The target is a liver-like fatty acid-binding protein from the small hive beetle, Aethina tumida. The site spans a helical stretch, several strands and nearby loops, and a 93-residue minibinder meets it mainly with its second and third helices. All structures and binding effects here are model predictions, and experiments might show something different.

Target sequence: MVTIAGKYVHEKHTNLVEYLVATGIPEELAKKADASKPEVVIDVDGKKIQLVTTFTPEHVFTSNYVDGEEVDELSGTVKDAKSTAVIKGDVLEVSSKYNDGKVGSKVYKFTDEGFTVTLTKTGAPEATLTFKRS

Starting binder sequence: QKYRKAFFELVKTLKKRAKKNKLSAEQQFIFWLAELVAEDEKVSMKEIMEVVKWLLDQFDEKLNKEFDELTEDEGLTDEEFEEILEEIIEELQ

In silico complex, binder last:
Amino acid sequence: MVTIAGKYVHEKHTNLVEYLVATGIPEELAKKADASKPEVVIDVDGKKIQLVTTFTPEHVFTSNYVDGEEVDELSGTVKDAKSTAVIKGDVLEVSSKYNDGKVGSKVYKFTDEGFTVTLTKTGAPEATLTFKRS
Amino acid sequence: QKYRKAFFELVKTLKKRAKKNKLSAEQQFIFWLAELVAEDEKVSMKEIMEVVKWLLDQFDEKLNKEFDELTEDEGLTDEEFEEILEEIIEELQ
């Protein structure tokens, strides 16, 4: 069993452009996402789960969840999401339901070296990203 | 190209308008990616048009339709595209 809280630096990923384009994002935006190398800081305090993603000092994005509880997330202007994050041992699962009936997930699997997150969404091929513990 | 500055201003204008409703992490990320596209000289006018259409579709369906009509012709000059973007920006404000 490993500690989920920590600081993580992007190492590699696969299928990110294909995933993003299939979810409706223009290819040029997807290519910019593909070239990014963010850092993620995860904090777990009781049932509170926070992920802080830093792309640049000026672009820092925070996701807040409560273990096992559904929360509202805005995802685009017309496709708001209801998301539930659950920690199960060394796995953090985030499941999302969108207003348009699509569903998605982010499944983080942690090791001593870092994590791999698998992204899924209705109609899209699966993408994976690997981060190293810093 | 001057239309890149206009595109960048369009992205900022949409972001400011959206902030009235609290931005999600995904919305913030999308606006940042759009800013990166605006700064990349290798991205063509046609590709920027596709990003603008998609952004407007997310935020303002009437302006999306107007933008489609204004950009319907192939062969727009840099100046023509810049003027179209400036018109859309003015209408957003």
């Amino acid at each position: 069993m490993v500690t989920i809280a920590g600081k993580y630096v992007h190492e590699k990923h696969t299928n990110l452009v294909e995933y993003l384009v299939a979810t409706g994002i223009p290819e040029e935006l997807a290519k910019k996402a593909d070239a990014s190398k963010p850092e993620v800081v995860i904090d777990v305090d009781g049932k509170k789960i926070q992920l802080v993603t830093t792309f640049t000092p000026e672009h820092v994005f925070t996701s807040n969840y409560v273990d096992g509880e559904e929360v509202d997330e805005l995802s685009g202007t017309v496709k708001d999401a209801k998301s539930t994050a659950v920690i199960k041992g060394d796995v953090l699962e985030v499941s999302s339901k969108y207003n348009d009936g699509k569903v998605g997930s982010k499944v983080y699997k942690f090791t001593d070296e870092g994590f791999t997150v698998t992204l899924t969404k209705t109609g899209a091929p699966e993408a994976t990203l690997t981060f190293k513990r810093s | 190209q001057k239309y890149r500055k206009a595109f960048f201003e369009l992205v900022k204008t949409l972001k400011k308008r959206a902030k009235k409703n609290k931005l999600s992490a995904e919305q913030q990320f999308i606006f940042w990616l759009a800013e990166l596209v605006a700064e990349d000289e290798k991205v063509s006018m046609k590709e920027i048009m596709e990003v603008v259409k998609w952004l407007l579709d997310q935020f303002d369906e009437k302006l999306n339709k107007e933008f489609d009509e204004l950009t319907e012709d192939e062969g727009l000059t840099d100046e023509e595209f810049e003027e179209i973007l400036e018109e859309i920006i003015e209408e957003l404000q």

Each candidate carries substitutions in the binder and is compared with the parent sequence, the best design up to that point.

Q: Binder Leu33, in helix 2, rests against target Leu29, Lys32 and Ala33, while Glu47, in helix 3, lies close to the like-charged target Glu28. What does L33D/E47M do?

A: Predicted affinity is far lower, and the model finds no reliable way to seat the binder. Putting a charge into a largely hydrophobic contact probably costs more than easing the repulsion could repay, though the substitutions are not tested separately.

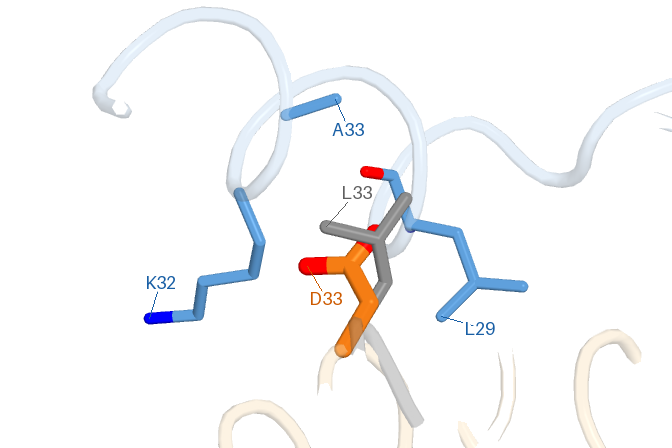
L33D beside target Leu29, Lys32 and Ala33, with the old side chain gray, the new one orange and target residues blue. In every panel, a dashed line is a polar contact in that particular model; the text follows the consensus of the predictions, so the two can differ.

Q: Binder Leu23, in a loop, grazes target Leu74, and Glu35, in helix 2, grazes target His59. How does L23I/E35M fare?

A: Predicted binding is essentially unchanged, and the parent sequence stays. Neither new side chain keeps a steady contact, but there seems to be little to lose at either position in this design.

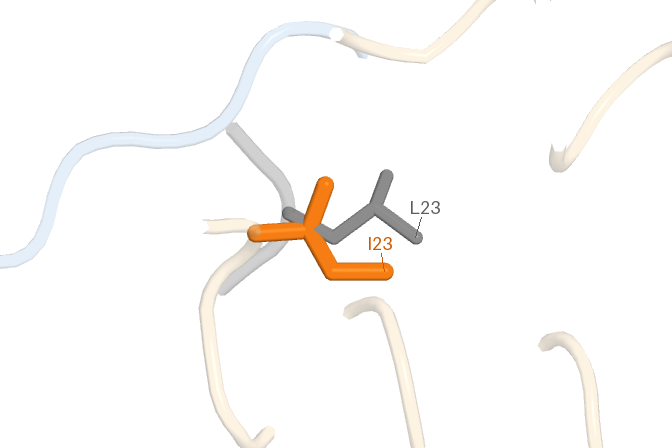
L23I, with no target residue near enough to be drawn.

Q: The binder's loop residue Ser24 brushes target Leu74 and Ser75. Its Trp32, in helix 2, lies against target Ser36, Phe55, Thr56 and His59, hydrogen bonding to the histidine. What follows from S24W/W32F?

A: This candidate is predicted to bind better and becomes the parent sequence. Trp24 only skims target Leu74. Phe32 gives up the hydrogen bond and target Ser36 but retains Phe55, Thr56 and His59. The smaller ring may fit this strand surface more comfortably, although either substitution could be responsible.

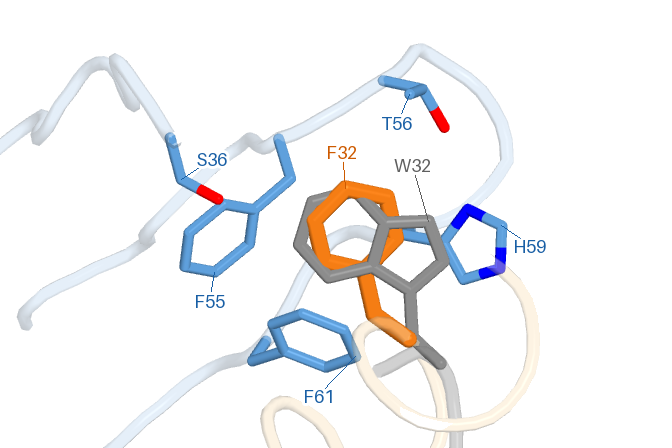
W32F with target Ser36, Phe55, Thr56, His59 and Phe61.

Q: Binder Trp24 has that light touch on target Leu74, and Val51, in helix 3, meets target Leu29. What about W24R/V51D?

A: Predicted binding is reduced, so both are dropped. Arg24 actually gains contacts, lying against target Glu73 and Leu74 and hydrogen bonding to the backbones of Leu74 and Lys79. Asp51, however, presses a carboxylate against target Leu29, and the cost of stripping away its water may outweigh those gains.

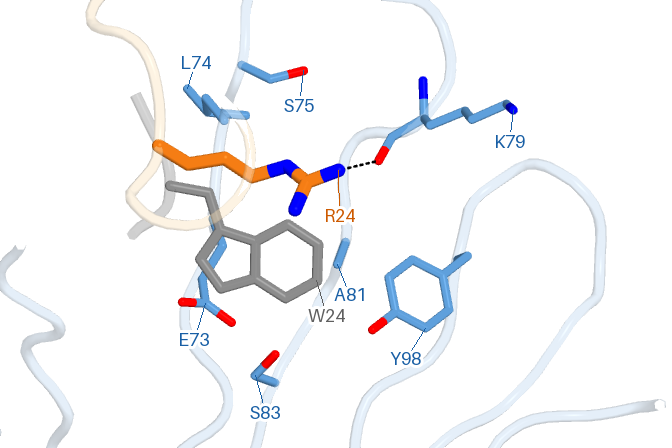
W24R with target residues including Glu73, Leu74 and Lys79.

Q: Binder Lys15, in helix 1, just reaches target His59. Leu36, in helix 2, and Asp40, in the following loop, both contact target Lys32, the aspartate through a salt bridge. What happens with K15N/L36F/D40E?

A: The candidate is predicted to bind worse and is set aside. Asn15 has no lasting contact, while Phe36 and Glu40 still meet target Lys32, salt bridge included. Elsewhere, binder Phe32 loses target Thr56 and binder Leu33 loses target Leu29, suggesting that the larger side chains shift helix 2.

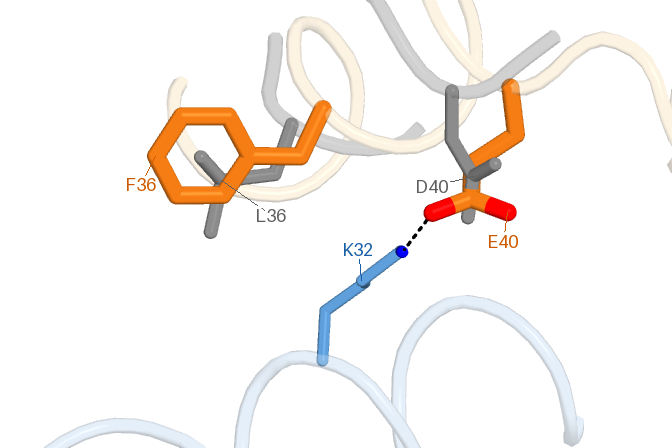
L36F/D40E beside target Lys32.

Q: Binder Asn21, in helix 1, is in faint contact with target Leu74. In helix 2, Ile30 grazes target Ile25 and Leu36 leans on target Lys32. What is the effect of N21L/I30F/L36D?

A: Predicted affinity is lower, and the parent sequence stands. Leu21 brushes target Thr77, Phe30 reaches target Ile25 and Leu29, and Asp36 stays against target Lys32 without a salt bridge. Binder Phe32 and Leu33 lose target Phe55 and Leu29, respectively, and binder Glu35 loses a hydrogen bond to target His59. The new packing seems to come at the expense of better contacts.

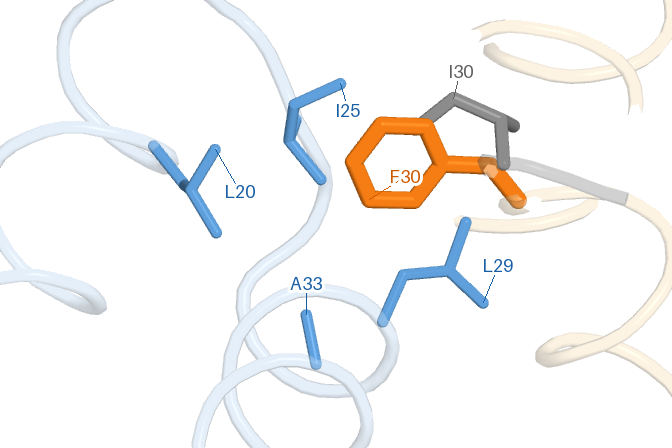
I30F with target Leu20, Ile25, Leu29 and Ala33.

Q: In the parent sequence, binder Glu35 makes that hydrogen bond to target His59, and Glu47 still sits by target Glu28. Where does E35L/E47R lead?

A: By the model, the candidate is much less likely to bind, and no dependable complex emerges. Leucine cannot make the hydrogen bond, which may contribute. Arginine looks like a natural partner for target Glu28, but without a trustworthy structure its part is unknown.

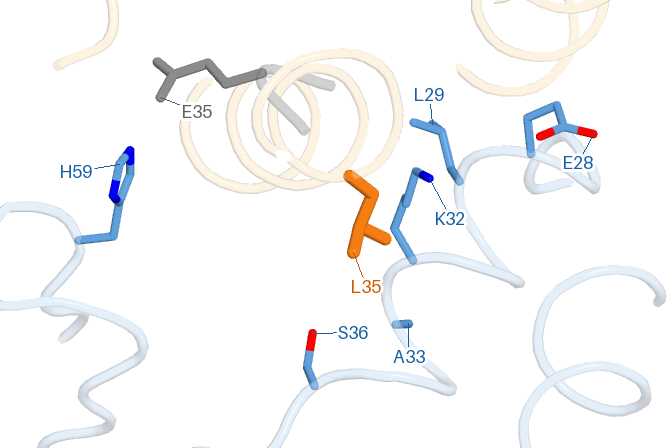
E35L laid onto the earlier design's pose, with target residues including Lys32, Ser36 and His59.

Q: Binder Leu23 skims target Leu74, Glu35 bonds to target His59, and Phe59, in helix 3, has no steady partner at present. What does L23S/E35F/F59N bring?

A: It is computed to be unfavorable and is not kept. Ser23 lightly touches target Leu74, Ser75 and Gly76, while neither Phe35 nor Asn59 holds a contact. The lost hydrogen bond is a plausible cause, since the earlier, harmless replacement of Glu35 came in a design that lacked this bond.

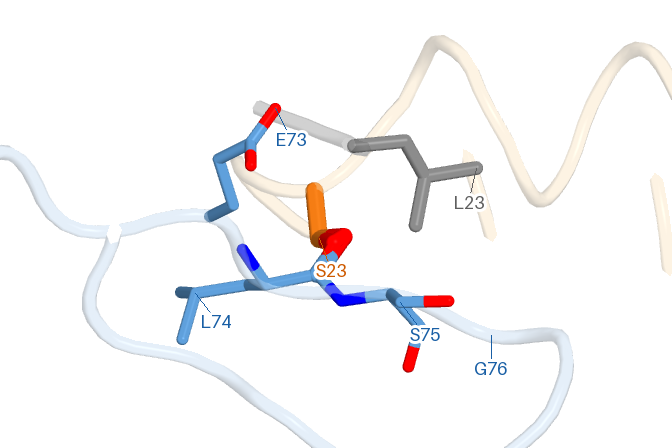
L23S with target Glu73, Leu74, Ser75 and Gly76.

Q: Binder Asp40 forms the salt bridge with target Lys32. What does D40G do alone?

A: Predicted binding is sharply reduced, with no credible placement of the binder. Here the cost belongs to a single substitution. Glycine removes the lysine's charge partner and probably also loosens the loop between helices 2 and 3.

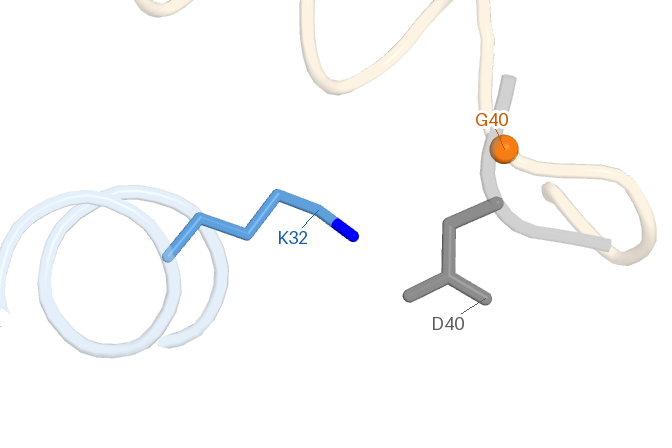
D40G beside target Lys32.

Q: Binder Asn21 and Trp24 both graze target Leu74, and Leu33 sits on target Leu29, Lys32 and Ala33. How does N21Y/W24I/L33I compare?

A: It is predicted to bind far worse, so the parent sequence remains. Tyr21 meets target Ser75 and Gly76, Ile24 meets target Glu73, and Ile33 keeps the leucine's partners. These contacts do not explain the drop. One possibility is that isoleucine, branched close to the backbone, suits helix 2 less well.

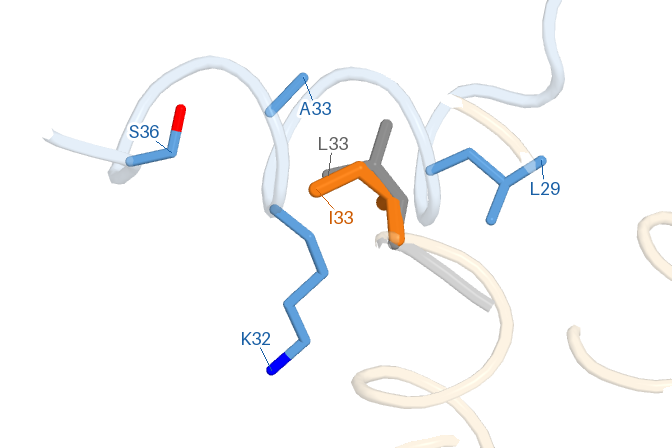
L33I with target Leu29, Lys32, Ala33 and Ser36.

Q: Binder Ala34, in helix 2, is just within reach of target Leu29, and Phe59 has no regular contact. What comes of A34Q/F59Y?

A: Predicted affinity falls, and neither substitution is retained. Gln34 now rests on target Leu29 and Tyr59 on target Thr77, so added contact is not enough. A polar amide may be a poor neighbor for that leucine.

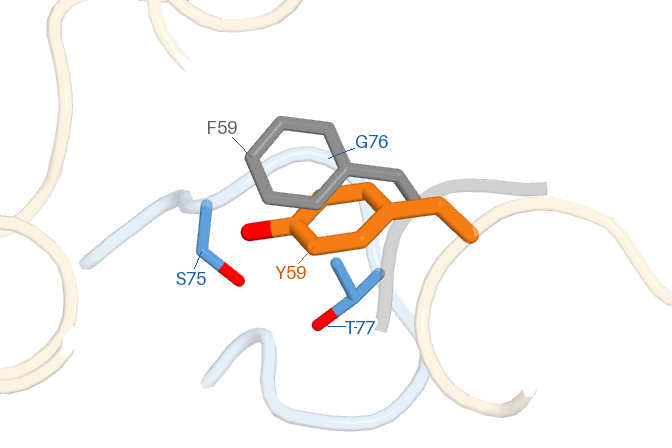
F59Y with target Ser75, Gly76 and Thr77.

Q: Binder Trp54, in helix 3, covers target Ile25, Pro26 and Leu29 and hydrogen bonds to the backbone of target Gly24. What is the result of W54Y?

A: Predicted binding is improved, and this candidate becomes the parent sequence. Tyr54 lacks the hydrogen bond but lies against target Gly24, Ile25, Pro26 and Leu29. Nearby, binder Gln58 gains a backbone hydrogen bond with target Val78 and a contact with Lys79. The smaller ring may let helix 3 settle closer.

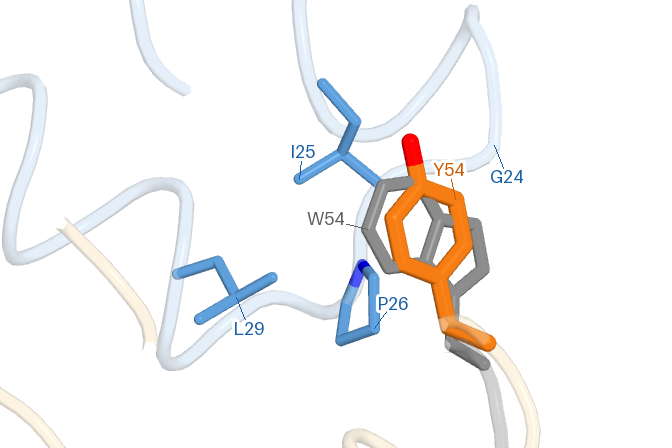
W54Y with target Gly24, Ile25, Pro26 and Leu29.

Q: Binder Leu23 now rests on target Ser75, and Leu33 remains on target Leu29, Lys32 and Ala33. What about L23H/L33M?

A: The model makes this candidate less likely to bind, and it goes no further. His23 meets target Leu74, and Met33 adds target Phe55 to the leucine's partners. Binder Trp24, though, loses target Glu73, Ala81 and a backbone hydrogen bond with Leu74, so a disturbed binder loop may be the cause.

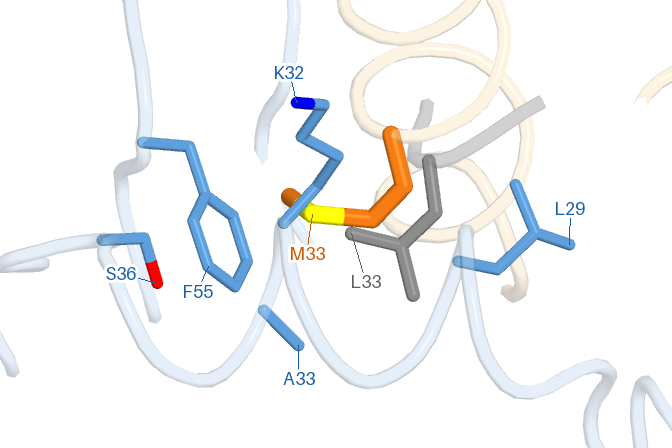
L33M with target Leu29, Lys32, Ala33, Ser36 and Phe55.

Q: Binder Phe32 lies on target Phe55, Thr56, His59 and Phe61, and Glu35 bonds to target His59. Gln58, in helix 3, contacts target Thr77, Lys79 and the backbone of Val78. How does F32H/E35D/Q58E fare?

A: It is computed to be unfavorable, leaving the parent sequence in place. Asp35 keeps the hydrogen bond, and Glu58 trades the backbone bond for a hydrogen bond to target Thr77 and a salt bridge with Lys79. His32 retains only target Phe55 and His59, and binder Phe29 loses target Phe61. The polar gains probably fail to offset weaker aromatic packing.

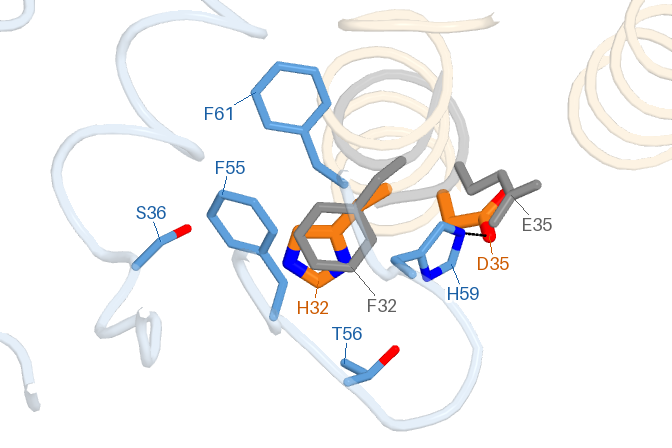
F32H/E35D with target Ser36, Phe55, Thr56, His59 and Phe61.

Q: Binder Glu35 pairs with target His59, Leu36 with target Lys32, and the loop residue Val43 with target Glu28. What follows from E35D/L36M/V43Q?

A: Predicted affinity is much lower, and the candidate is discarded. Each new residue keeps its partner, and Gln43 adds a hydrogen bond to target Glu28. Binder Gln27 and Phe59 lose target Ser75 and Thr77, respectively, but the contacts hardly account for so large a fall.

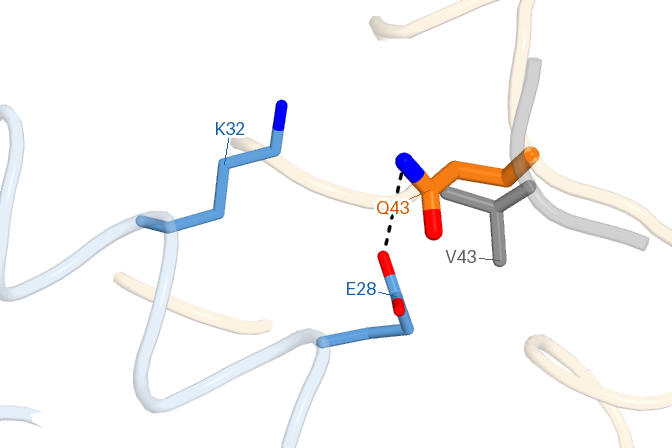
V43Q with target Glu28 and Lys32.

Q: The binder's loop residue Lys22 brushes target Leu74, and Phe32 spans target Phe55, Thr56, His59 and Phe61. What does K22Q/F32L do?

A: This candidate is predicted to bind worse and is not adopted. Gln22 skims target Leu74 and Ser75, Leu32 lets go of target Thr56, and binder Leu23 loses target Ser75. Leucine may cover this patch less fully than a flat phenyl ring, though its effect is not isolated.

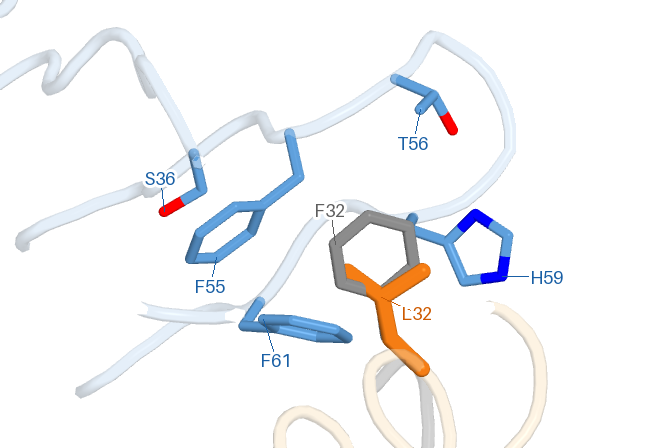
F32L with target Ser36, Phe55, Thr56, His59 and Phe61.

Q: Binder Leu23 touches target Ser75. Trp24 now lies against target Glu73, Leu74, Ser75, Ala81 and Tyr98, with a backbone hydrogen bond to Leu74. Glu79, in helix 5, has no steady partner. What happens with L23V/W24S/E79D?

A: Predicted affinity is higher, making this the new parent sequence. Val23 merely grazes target Leu74, Ser24 keeps target Glu73 and the backbone bond, and Asp79 holds no contact. Binder Gln58 loses its bond to target Val78. The thinner contacts do not explain the gain, but the return to serine suggests that W32F was the useful part of S24W/W32F.

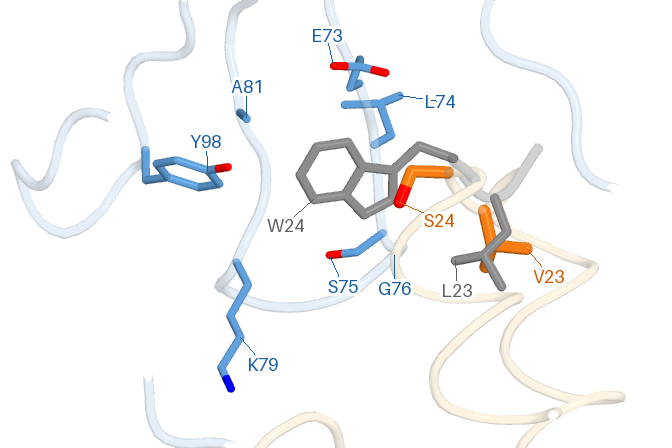
L23V/W24S with target residues including Glu73, Leu74, Ser75 and Tyr98.

Q: Binder Asn21 brushes target Leu74 and Gly76, Val23 brushes target Leu74, and Ala25, in helix 2, sits against target Phe61. What is the effect of N21D/V23L/A25I?

A: Predicted binding is greatly reduced, so the parent sequence holds. Asp21 and Leu23 make no lasting contact, while Ile25 reaches target Phe61 and Thr62. Binder Ser24, Gln27 and Phe32 lose target Glu73, Ser75 and Thr56, respectively. Extra bulk at position 25 may wedge the surfaces apart.

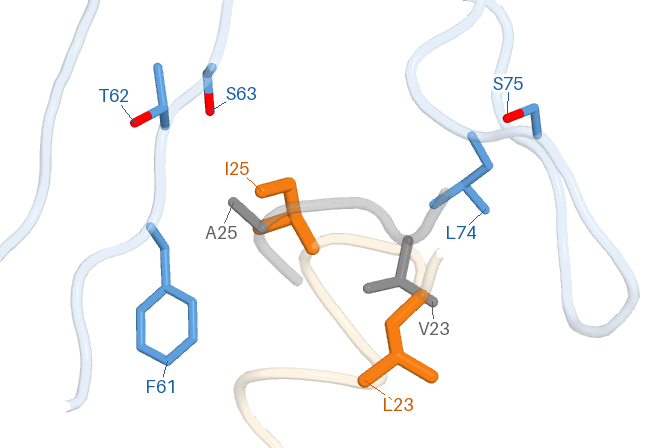
V23L/A25I with target Phe61, Thr62, Ser63, Leu74 and Ser75.

Q: Binder Val23 lightly touches target Leu74. What does V23I do by itself?

A: It is predicted to bind worse, and valine stays. Ile23 skims target Ser75 instead, and binder Ala25 loses target Phe61. Isoleucine was tolerated earlier in place of leucine, so the inference is only that the smaller valine suits the present loop better.

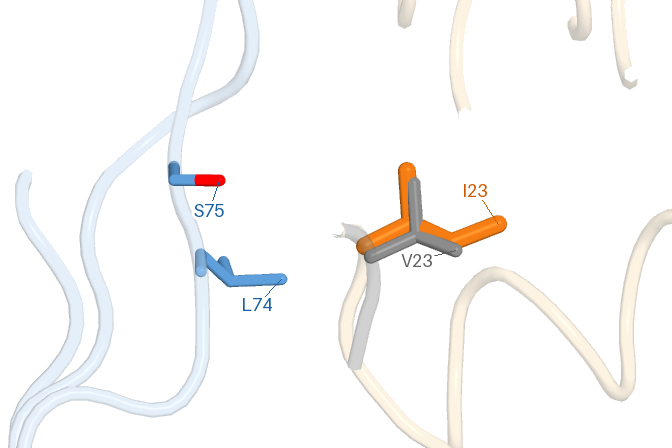
V23I with target Leu74 and Ser75.

The best design overall carries L23V/W32F/W54Y/E79D relative to the start. It is predicted to bind far better than the starting binder, and its interface is modelled with confidence.

Final binder sequence: QKYRKAFFELVKTLKKRAKKNKVSAEQQFIFFLAELVAEDEKVSMKEIMEVVKYLLDQFDEKLNKEFDELTEDEGLTDDEFEEILEEIIEELQ

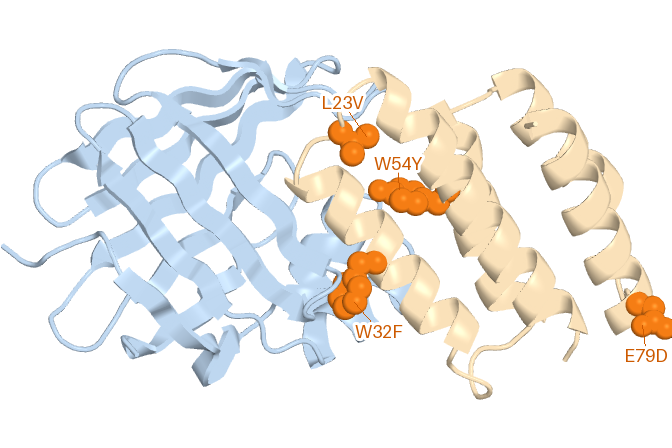
The final complex, with the target pale blue, the binder pale orange and side chains that differ from the start as orange spheres.

For this target, the predictions favor a hydrophobic center with moderately sized aromatic rings. Binder Phe29 and Phe32 cover the strand surface around target Phe55 and Phe61. Binder Ile30, Leu33, Val51 and Tyr54 meet the patch around target Ile25 and Leu29. Tyrosine's advantage over tryptophan at binder position 54 is shown in isolation, whereas the preferences for phenylalanine at 32 and leucine at 33 rest on combined substitutions.

At the rim, the predictions favor binder Asp40 opposite target Lys32 and, less certainly, Glu35 within hydrogen-bonding reach of target His59. Compact residues at binder positions 23 to 25 suit the approach to target Leu74 and Phe61, where serine at 24 is enough to keep the backbone hydrogen bond.

The predictions weigh against glycine at binder position 40, charges pressed onto target Leu29, and added bulk at binder position 25. They also give no reason to pursue contacts for their own sake, since several candidates gain packing, hydrogen bonds or a salt bridge and still have lower predicted affinity.